# Fitting a nanobody to a Ras-GEF domain

A protein surface that mixes hydrophobic side chains with charged ones poses a chemical problem: a binder must cover the nonpolar groups without stranding the charges away from water or a partner. The site studied here, on the N-terminal Ras-GEF domain of Ras guanine nucleotide exchange factor R from Dictyostelium discoideum, presented such a mixture across its helices and loops.

Target sequence: GRYVPKAGTLNKLISALTQDNKHDISRYTKTFLLTYQSFTNPWKLMEKLIQRYNVPLDEKPDVRATTQLRVVSFMQTWIERNFNDFDDQLIGQLKEFRTRLLMDNNNDLAVILGGLIKKKE

Starting nanobody (VHH): ELQLVESGGGLVQAGGSLTVSCAASGFTFRVLLEHWSRQAPGKERELVATITSKGEINYADTVKGRFTISRDNAKNTLYLQMNSLKPEDTAMYYCARWVYRPGLKEYWGQGTQVTVSG

This is the structural model for those sequences.
């Protein structure tokens, strides 16, 4: 059978990629995107990114804002560099997530995501 | 390309004050959020203070009441005034800026060292 990491392990990897702890996070993101399908898949990755965007309501506003910026920044790199990972169903999830960004008043992020999707369609 | 350069770090005794600054140069983009972060040896980088494009300011609990973030738009410079410094404030201090360009990008400076003795 294929290796499938435990959910906690994947959550830790996503958390590290969306934390403010390295100035070279863009390079680490690109490396992750080259290798992640050896242990997970694009659908699971999208699920975990959306979960990471759902910062607990009791978190400080600035921690919430920077976390959400990093999740969208990760998605941006993913769309720009590895769009072949996105089937029609996953593109649908991106569009649903863009609607969620608008509902959350994250309009700048919604514009960024919408432009990325349109450019690739 | 946008460059951020911190300055003003140094050695200061406990209880003292220090202001670090972050000058931005290069192409101007629409700013979404600016922040100061710090990293002490052996620790993860932590958010110290933020200011949003709408002017909302937040501080880490460990610095609240002692540190003040501000910006001078004419000089395109972000400041962190640090008062009542403690040895625990010893760290490399980084400024950073999230901008909207075609796409989303975070720019970081190289950092300025603040060392609090005593």
């Amino acid at each position: 059978g294929r290796y499938v990491p435990k959910a906690g392990t994947l959550n830790k990897l996503i958390s590290a990629l969306t934390q403010d702890n390295k100035h070279d996070i863009s390079r680490y993101t690109k490396t992750f995107l080259l290798t992640y399908q050896s242990f997970t898949n694009p659908w699971k990755l999208m699920e975990k990114l959306i979960q990471r965007y759902n910062v607990p309501l009791d978190e400080k506003p600035d921690v919430r804002a920077t976390t959400q910026l990093r999740v969208v920044s990760f998605m941006q790199t993913w769309i720009e560099r590895n769009f072949n990972d996105f089937d029609d169903q996953l593109i649908g999830q991106l569009k649903e997530f863009r609607t969620r960004l608008l509902m959350d008043n994250n309009n700048d992020l919604a514009v960024i995501l919408g432009g990325l999707i349109k450019k690739k369609e | 390309e946008l460059q951020l350069v911190e300055s003003g770090g140094g050695l200061v005794q406990a209880g003292g004050s220090l202001t670090v600054s972050c000058a931005a140069s290069g192409f101007t983009f629409r700013v979404l959020l600016e922040h100061w972060s710090r990293q002490a040896p052996g620790k993860e980088r932590e958010l110290v203070a933020t200011i949003t494009s709408k002017g909302e300011i937040n501080y880490a609990d460990t610095v609240k009441g002692r540190f003040t973030i501000s910006r001078d738009n004419a000089k395109n410079t972000l400041y962190l005034q640090m008062n009542s410094l403690k040895p625990e404030d010893t760290a490399m201090y980084y400024c950073a800026r999230w901008v909207y360009r075609p796409g989303l990008k975070e720019y970081w400076g190289q950092g300025t060292q603040v060392t609090v003795s005593g």

All structures and effects on binding were computed by a model, and none was measured. Residues are numbered sequentially along each chain, not by an antibody scheme. Each step made one edit to the best nanobody so far, called the current lead, and was judged against it.

## CDR3 on the target helices

Step 1, L to H at position 104, was predicted to diminish binding greatly. In the starting design, this CDR3 leucine lay against target L69, V72, S73 and I112 and made a backbone hydrogen bond to target Q76. The histidine variant could not be placed reliably, so its contacts were unknown. A polar ring probably suited this largely aliphatic patch poorly, and the leucine stayed.

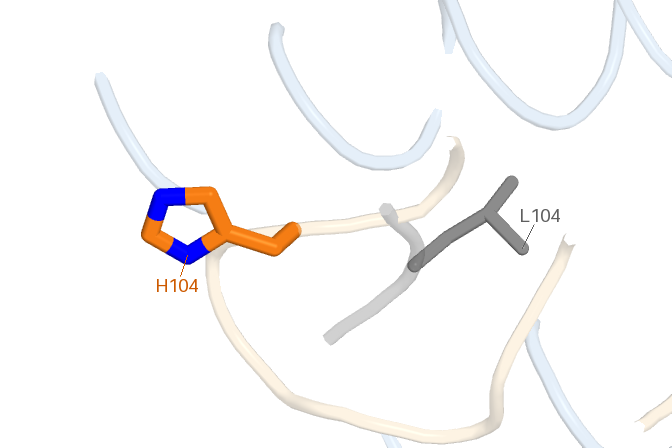
L to H at position 104, with the old binder laid onto the new pose, the old side chain gray and the new one orange; target residues, blue in other close-ups, were too distant to draw. The close-ups each come from a single predicted structure, whose polar contacts are dashed; some don't hold up in repeat predictions, and the text doesn't count them.

## Along CDR2

Step 2, Y to D at position 59, left the ranking about unchanged. Both residues made a backbone hydrogen bond to target K60, an interaction that needs no particular side chain. The new carboxylate formed no salt bridge with that lysine, and the edit was dropped.

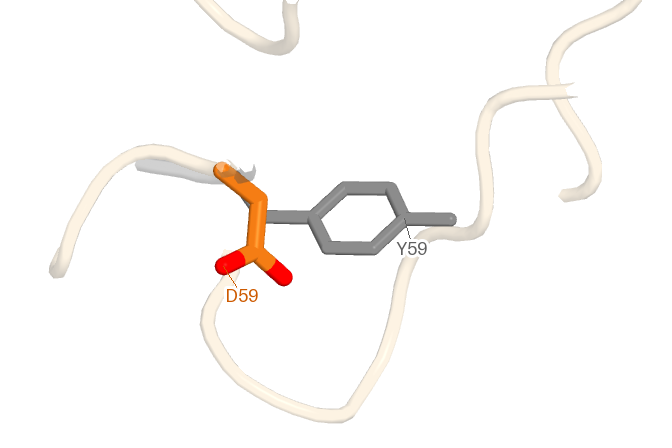
Y to D at position 59, with no target residue near enough to draw.

In step 3, E to D at position 56 had a neutral predicted effect. Neither acid held a lasting contact with the target, so shortening the side chain presumably mattered little. The starting design remained the current lead.

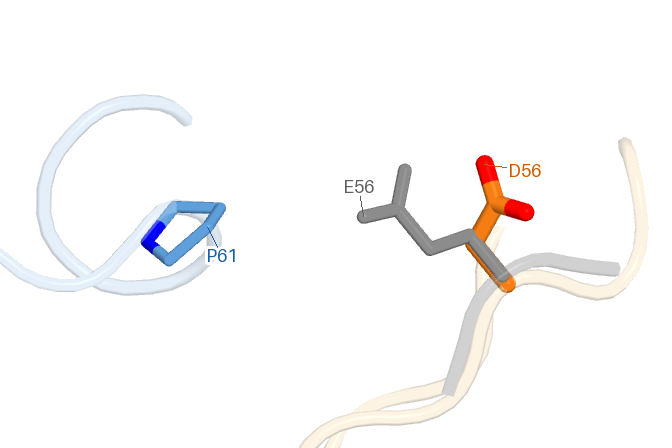
E to D at position 56, shown with target P61.

## The base and middle of CDR3

Step 4, E to N at position 106, ranked far worse. The binder's glutamate had formed a salt bridge with target R70, although it also sat near the like charge of target D20. Asparagine removed the charge, and the model found no dependable binding position for the variant. The attraction to R70 may therefore have outweighed any repulsion from D20. The glutamate was retained.

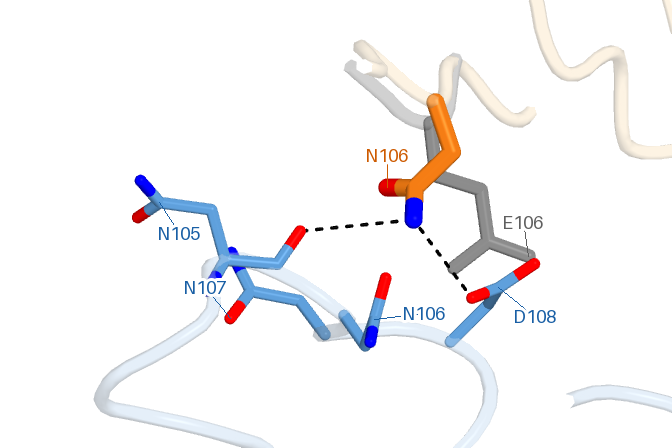
E to N at position 106 of the binder, with the old binder laid onto the new pose, beside target N105, N106, N107 and D108.

Step 5, G to W at position 103, was predicted to boost binding slightly. Glycine had only grazed target Q76 and I112, whereas tryptophan reached target E80, L116 and K119. An indole can rest on both a leucine and the methylene groups of long charged residues, which may explain the small gain. This variant became the current lead.

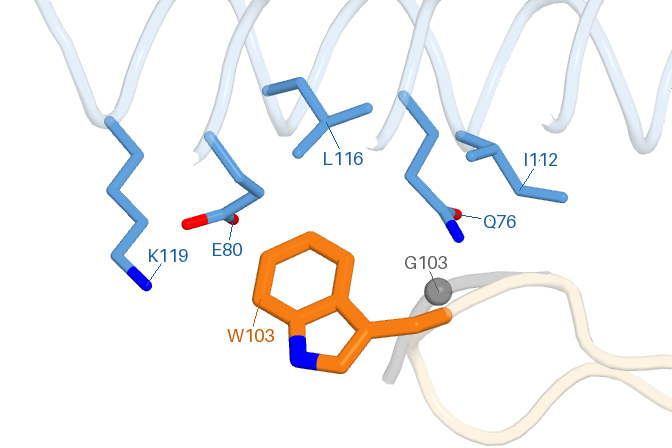
G to W at position 103, with target Q76, E80, I112, L116 and K119.

For step 6, W to F at position 98, the predicted effect was negligible. Near the start of CDR3, tryptophan had covered target L69, R70 and S73, and phenylalanine covered T66, L69 and R70. The smaller ring appeared to do much the same job on this helix, and the current lead kept W98.

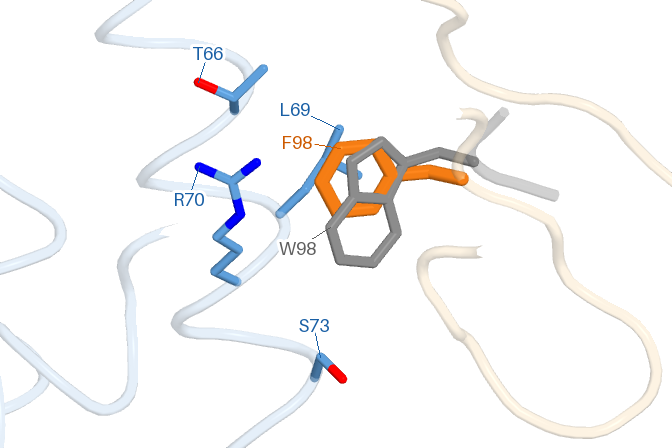
W to F at position 98, with target T66, L69, R70 and S73.

## CDR2 beside target D62

Step 7, T to N at position 50, ranked level with the current lead. Threonine had rested against target D62, and asparagine kept that contact while adding a hydrogen bond to its backbone. A new hydrogen bond often just replaces one made to water, which could be why nothing was gained. The edit was not carried forward.

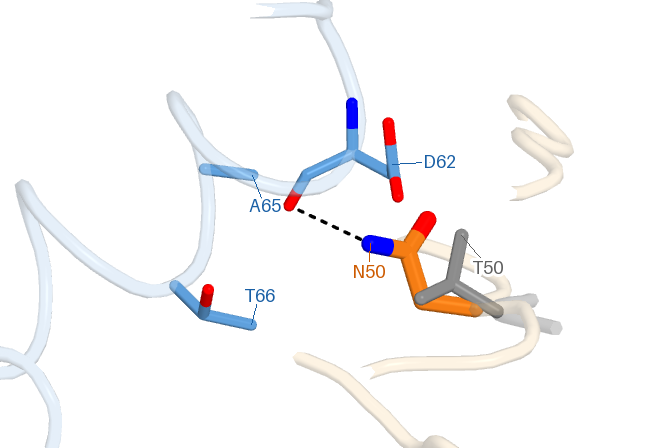
T to N at position 50, with target D62, A65 and T66.

## Across the CDR3 loop

Step 8, W to T at position 103, made little difference to predicted binding. Threonine touched target Q76 and gave up the tryptophan's contacts with target E80, L116 and K119. Those contacts thus seemed less important than step 5 had suggested, although shifts in the framework's hydrogen bonds to target D20 and N21 may have compensated. The binder kept W103.

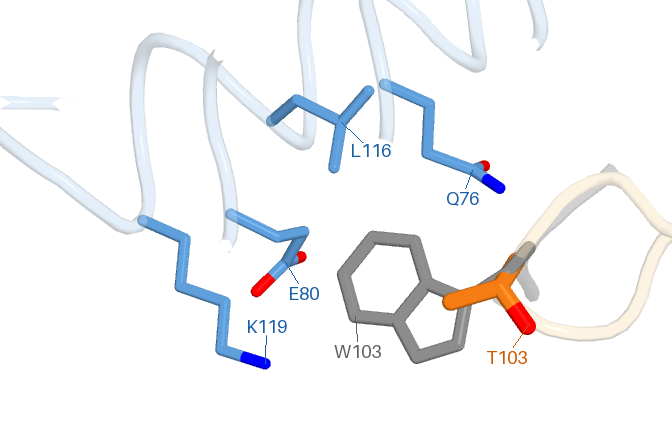
W to T at position 103, with target Q76, E80, L116 and K119.

In step 9, Y to I at position 100 had a positive predicted effect. In the current lead, tyrosine had lain on target V111 and I112, while isoleucine settled against target D108 and I112. A compact, branched side chain plausibly fitted this stretch of helix better than a ring did. The contacts alone did not establish that, especially as binder L104 lost its contact with target I112. The edit joined W103 in the current lead.

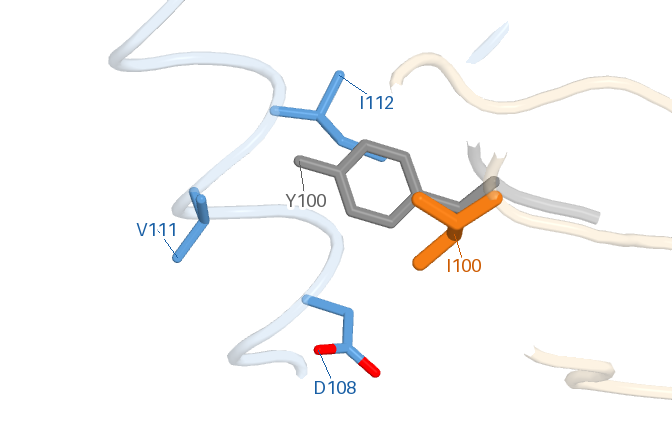
Y to I at position 100, with target D108, V111 and I112.

Step 10, I to W at position 100, had a strongly negative predicted effect. Tryptophan left target D108 and lay on V111 and I112, just as tyrosine had, and binder L104 lost a contact with target L109. Both aromatic residues had now ranked below isoleucine, suggesting that a large ring here kept the loop from seating well. The isoleucine stayed.

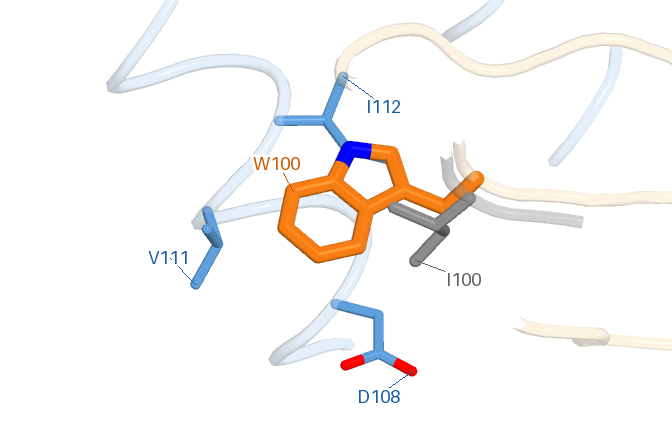
I to W at position 100, with target D108, V111 and I112.

Step 11, P to G at position 102, ranked slightly better. Both residues merely brushed target I112, so direct contact did not explain the gain. The neighboring binder residue W103, however, picked up a contact with target E80. Proline restricts the backbone and glycine frees it, so the loop may have adjusted more easily to the helices. The edit was carried forward.

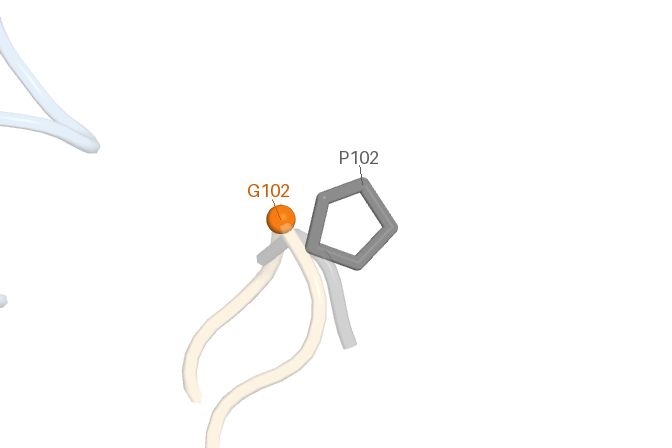
P to G at position 102, with no target residue close enough to show.

Step 12, W to T at position 98, was predicted to diminish binding sharply. Where tryptophan had spanned target L69, R70 and S73, threonine reached only L69, and several CDR1 and CDR2 contacts shifted as well. Since phenylalanine had been tolerated, the likely cause was the loss of a broad surface over the helix. The edit was discarded.

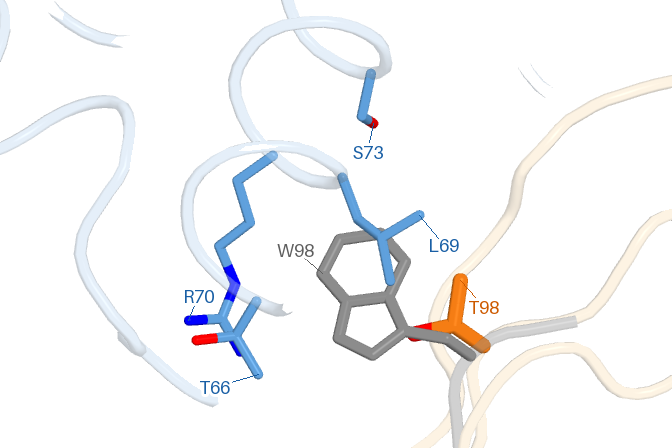
W to T at position 98, with target T66, L69, R70 and S73.

Step 13 repeated W to F at position 98, now alongside binder I100 and G102, and the ranking again hardly moved. Phenylalanine once more kept target L69 and R70 and exchanged S73 for T66. This supported the inference that either ring could supply the surface that threonine lacked. The current lead was unchanged.

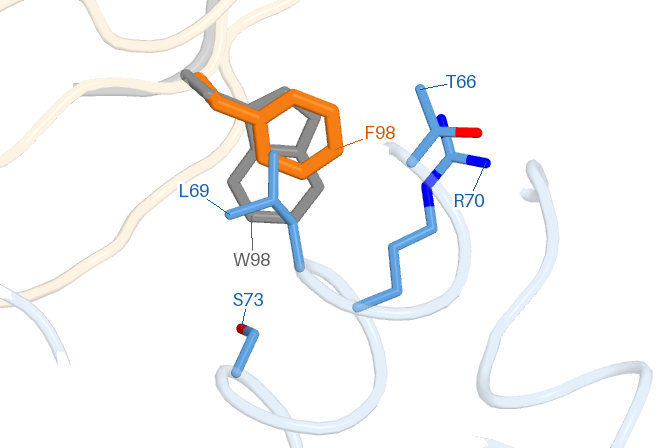
W to F at position 98 in step 13, with target T66, L69, R70 and S73.

The predicted effect of step 14, W to I at position 103, was neutral. Tryptophan had by then been touching target Q76, E80 and L116, and isoleucine retained only Q76. With aromatic, aliphatic and small polar residues ranking alike, the identity of this side chain seemed to matter little. The tryptophan was kept.

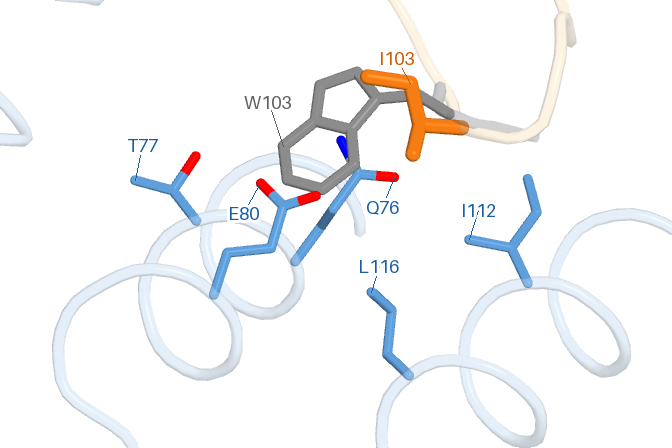
W to I at position 103, with target Q76, T77, E80, I112 and L116.

## The whole interface

The best design carried three edits, all in CDR3: Y to I at position 100, P to G at position 102 and G to W at position 103. It ranked far better than the start, and its interface was predicted with moderate confidence.

Final nanobody: ELQLVESGGGLVQAGGSLTVSCAASGFTFRVLLEHWSRQAPGKERELVATITSKGEINYADTVKGRFTISRDNAKNTLYLQMNSLKPEDTAMYYCARWVIRGWLKEYWGQGTQVTVSG

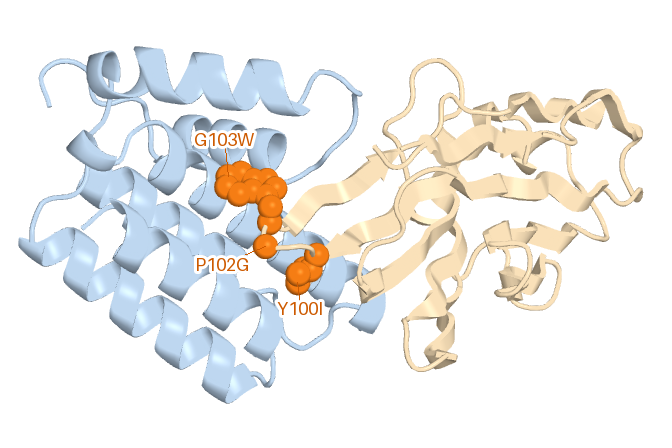
The final complex, with the target pale blue, the binder pale orange and the side chains that differ from the start as orange spheres.

The predictions favored a binder whose CDR3 matched the target helices in both shape and charge. They called for an aromatic ring, W or F, at binder position 98 over target L69 and R70, and leucine at 104 on the patch around target L69 and V72. They also preferred glutamate at 106, paired with target R70, and compact isoleucine at 100, against target D108 and I112. Glycine at 102 helped slightly, as did replacing glycine at 103 with tryptophan, for which threonine or isoleucine could stand in.

Outside CDR3, the edits at binder positions 50, 56 and 59 changed little. Salt bridges from binder R30 to target D108 and from binder D61 to target K60 were present in the final model, but their contribution was never tested. The choices to avoid, according to the predictions, were a small polar residue such as threonine at 98, a bulky aromatic at 100, histidine at 104 and a neutral amide in place of the acid at 106.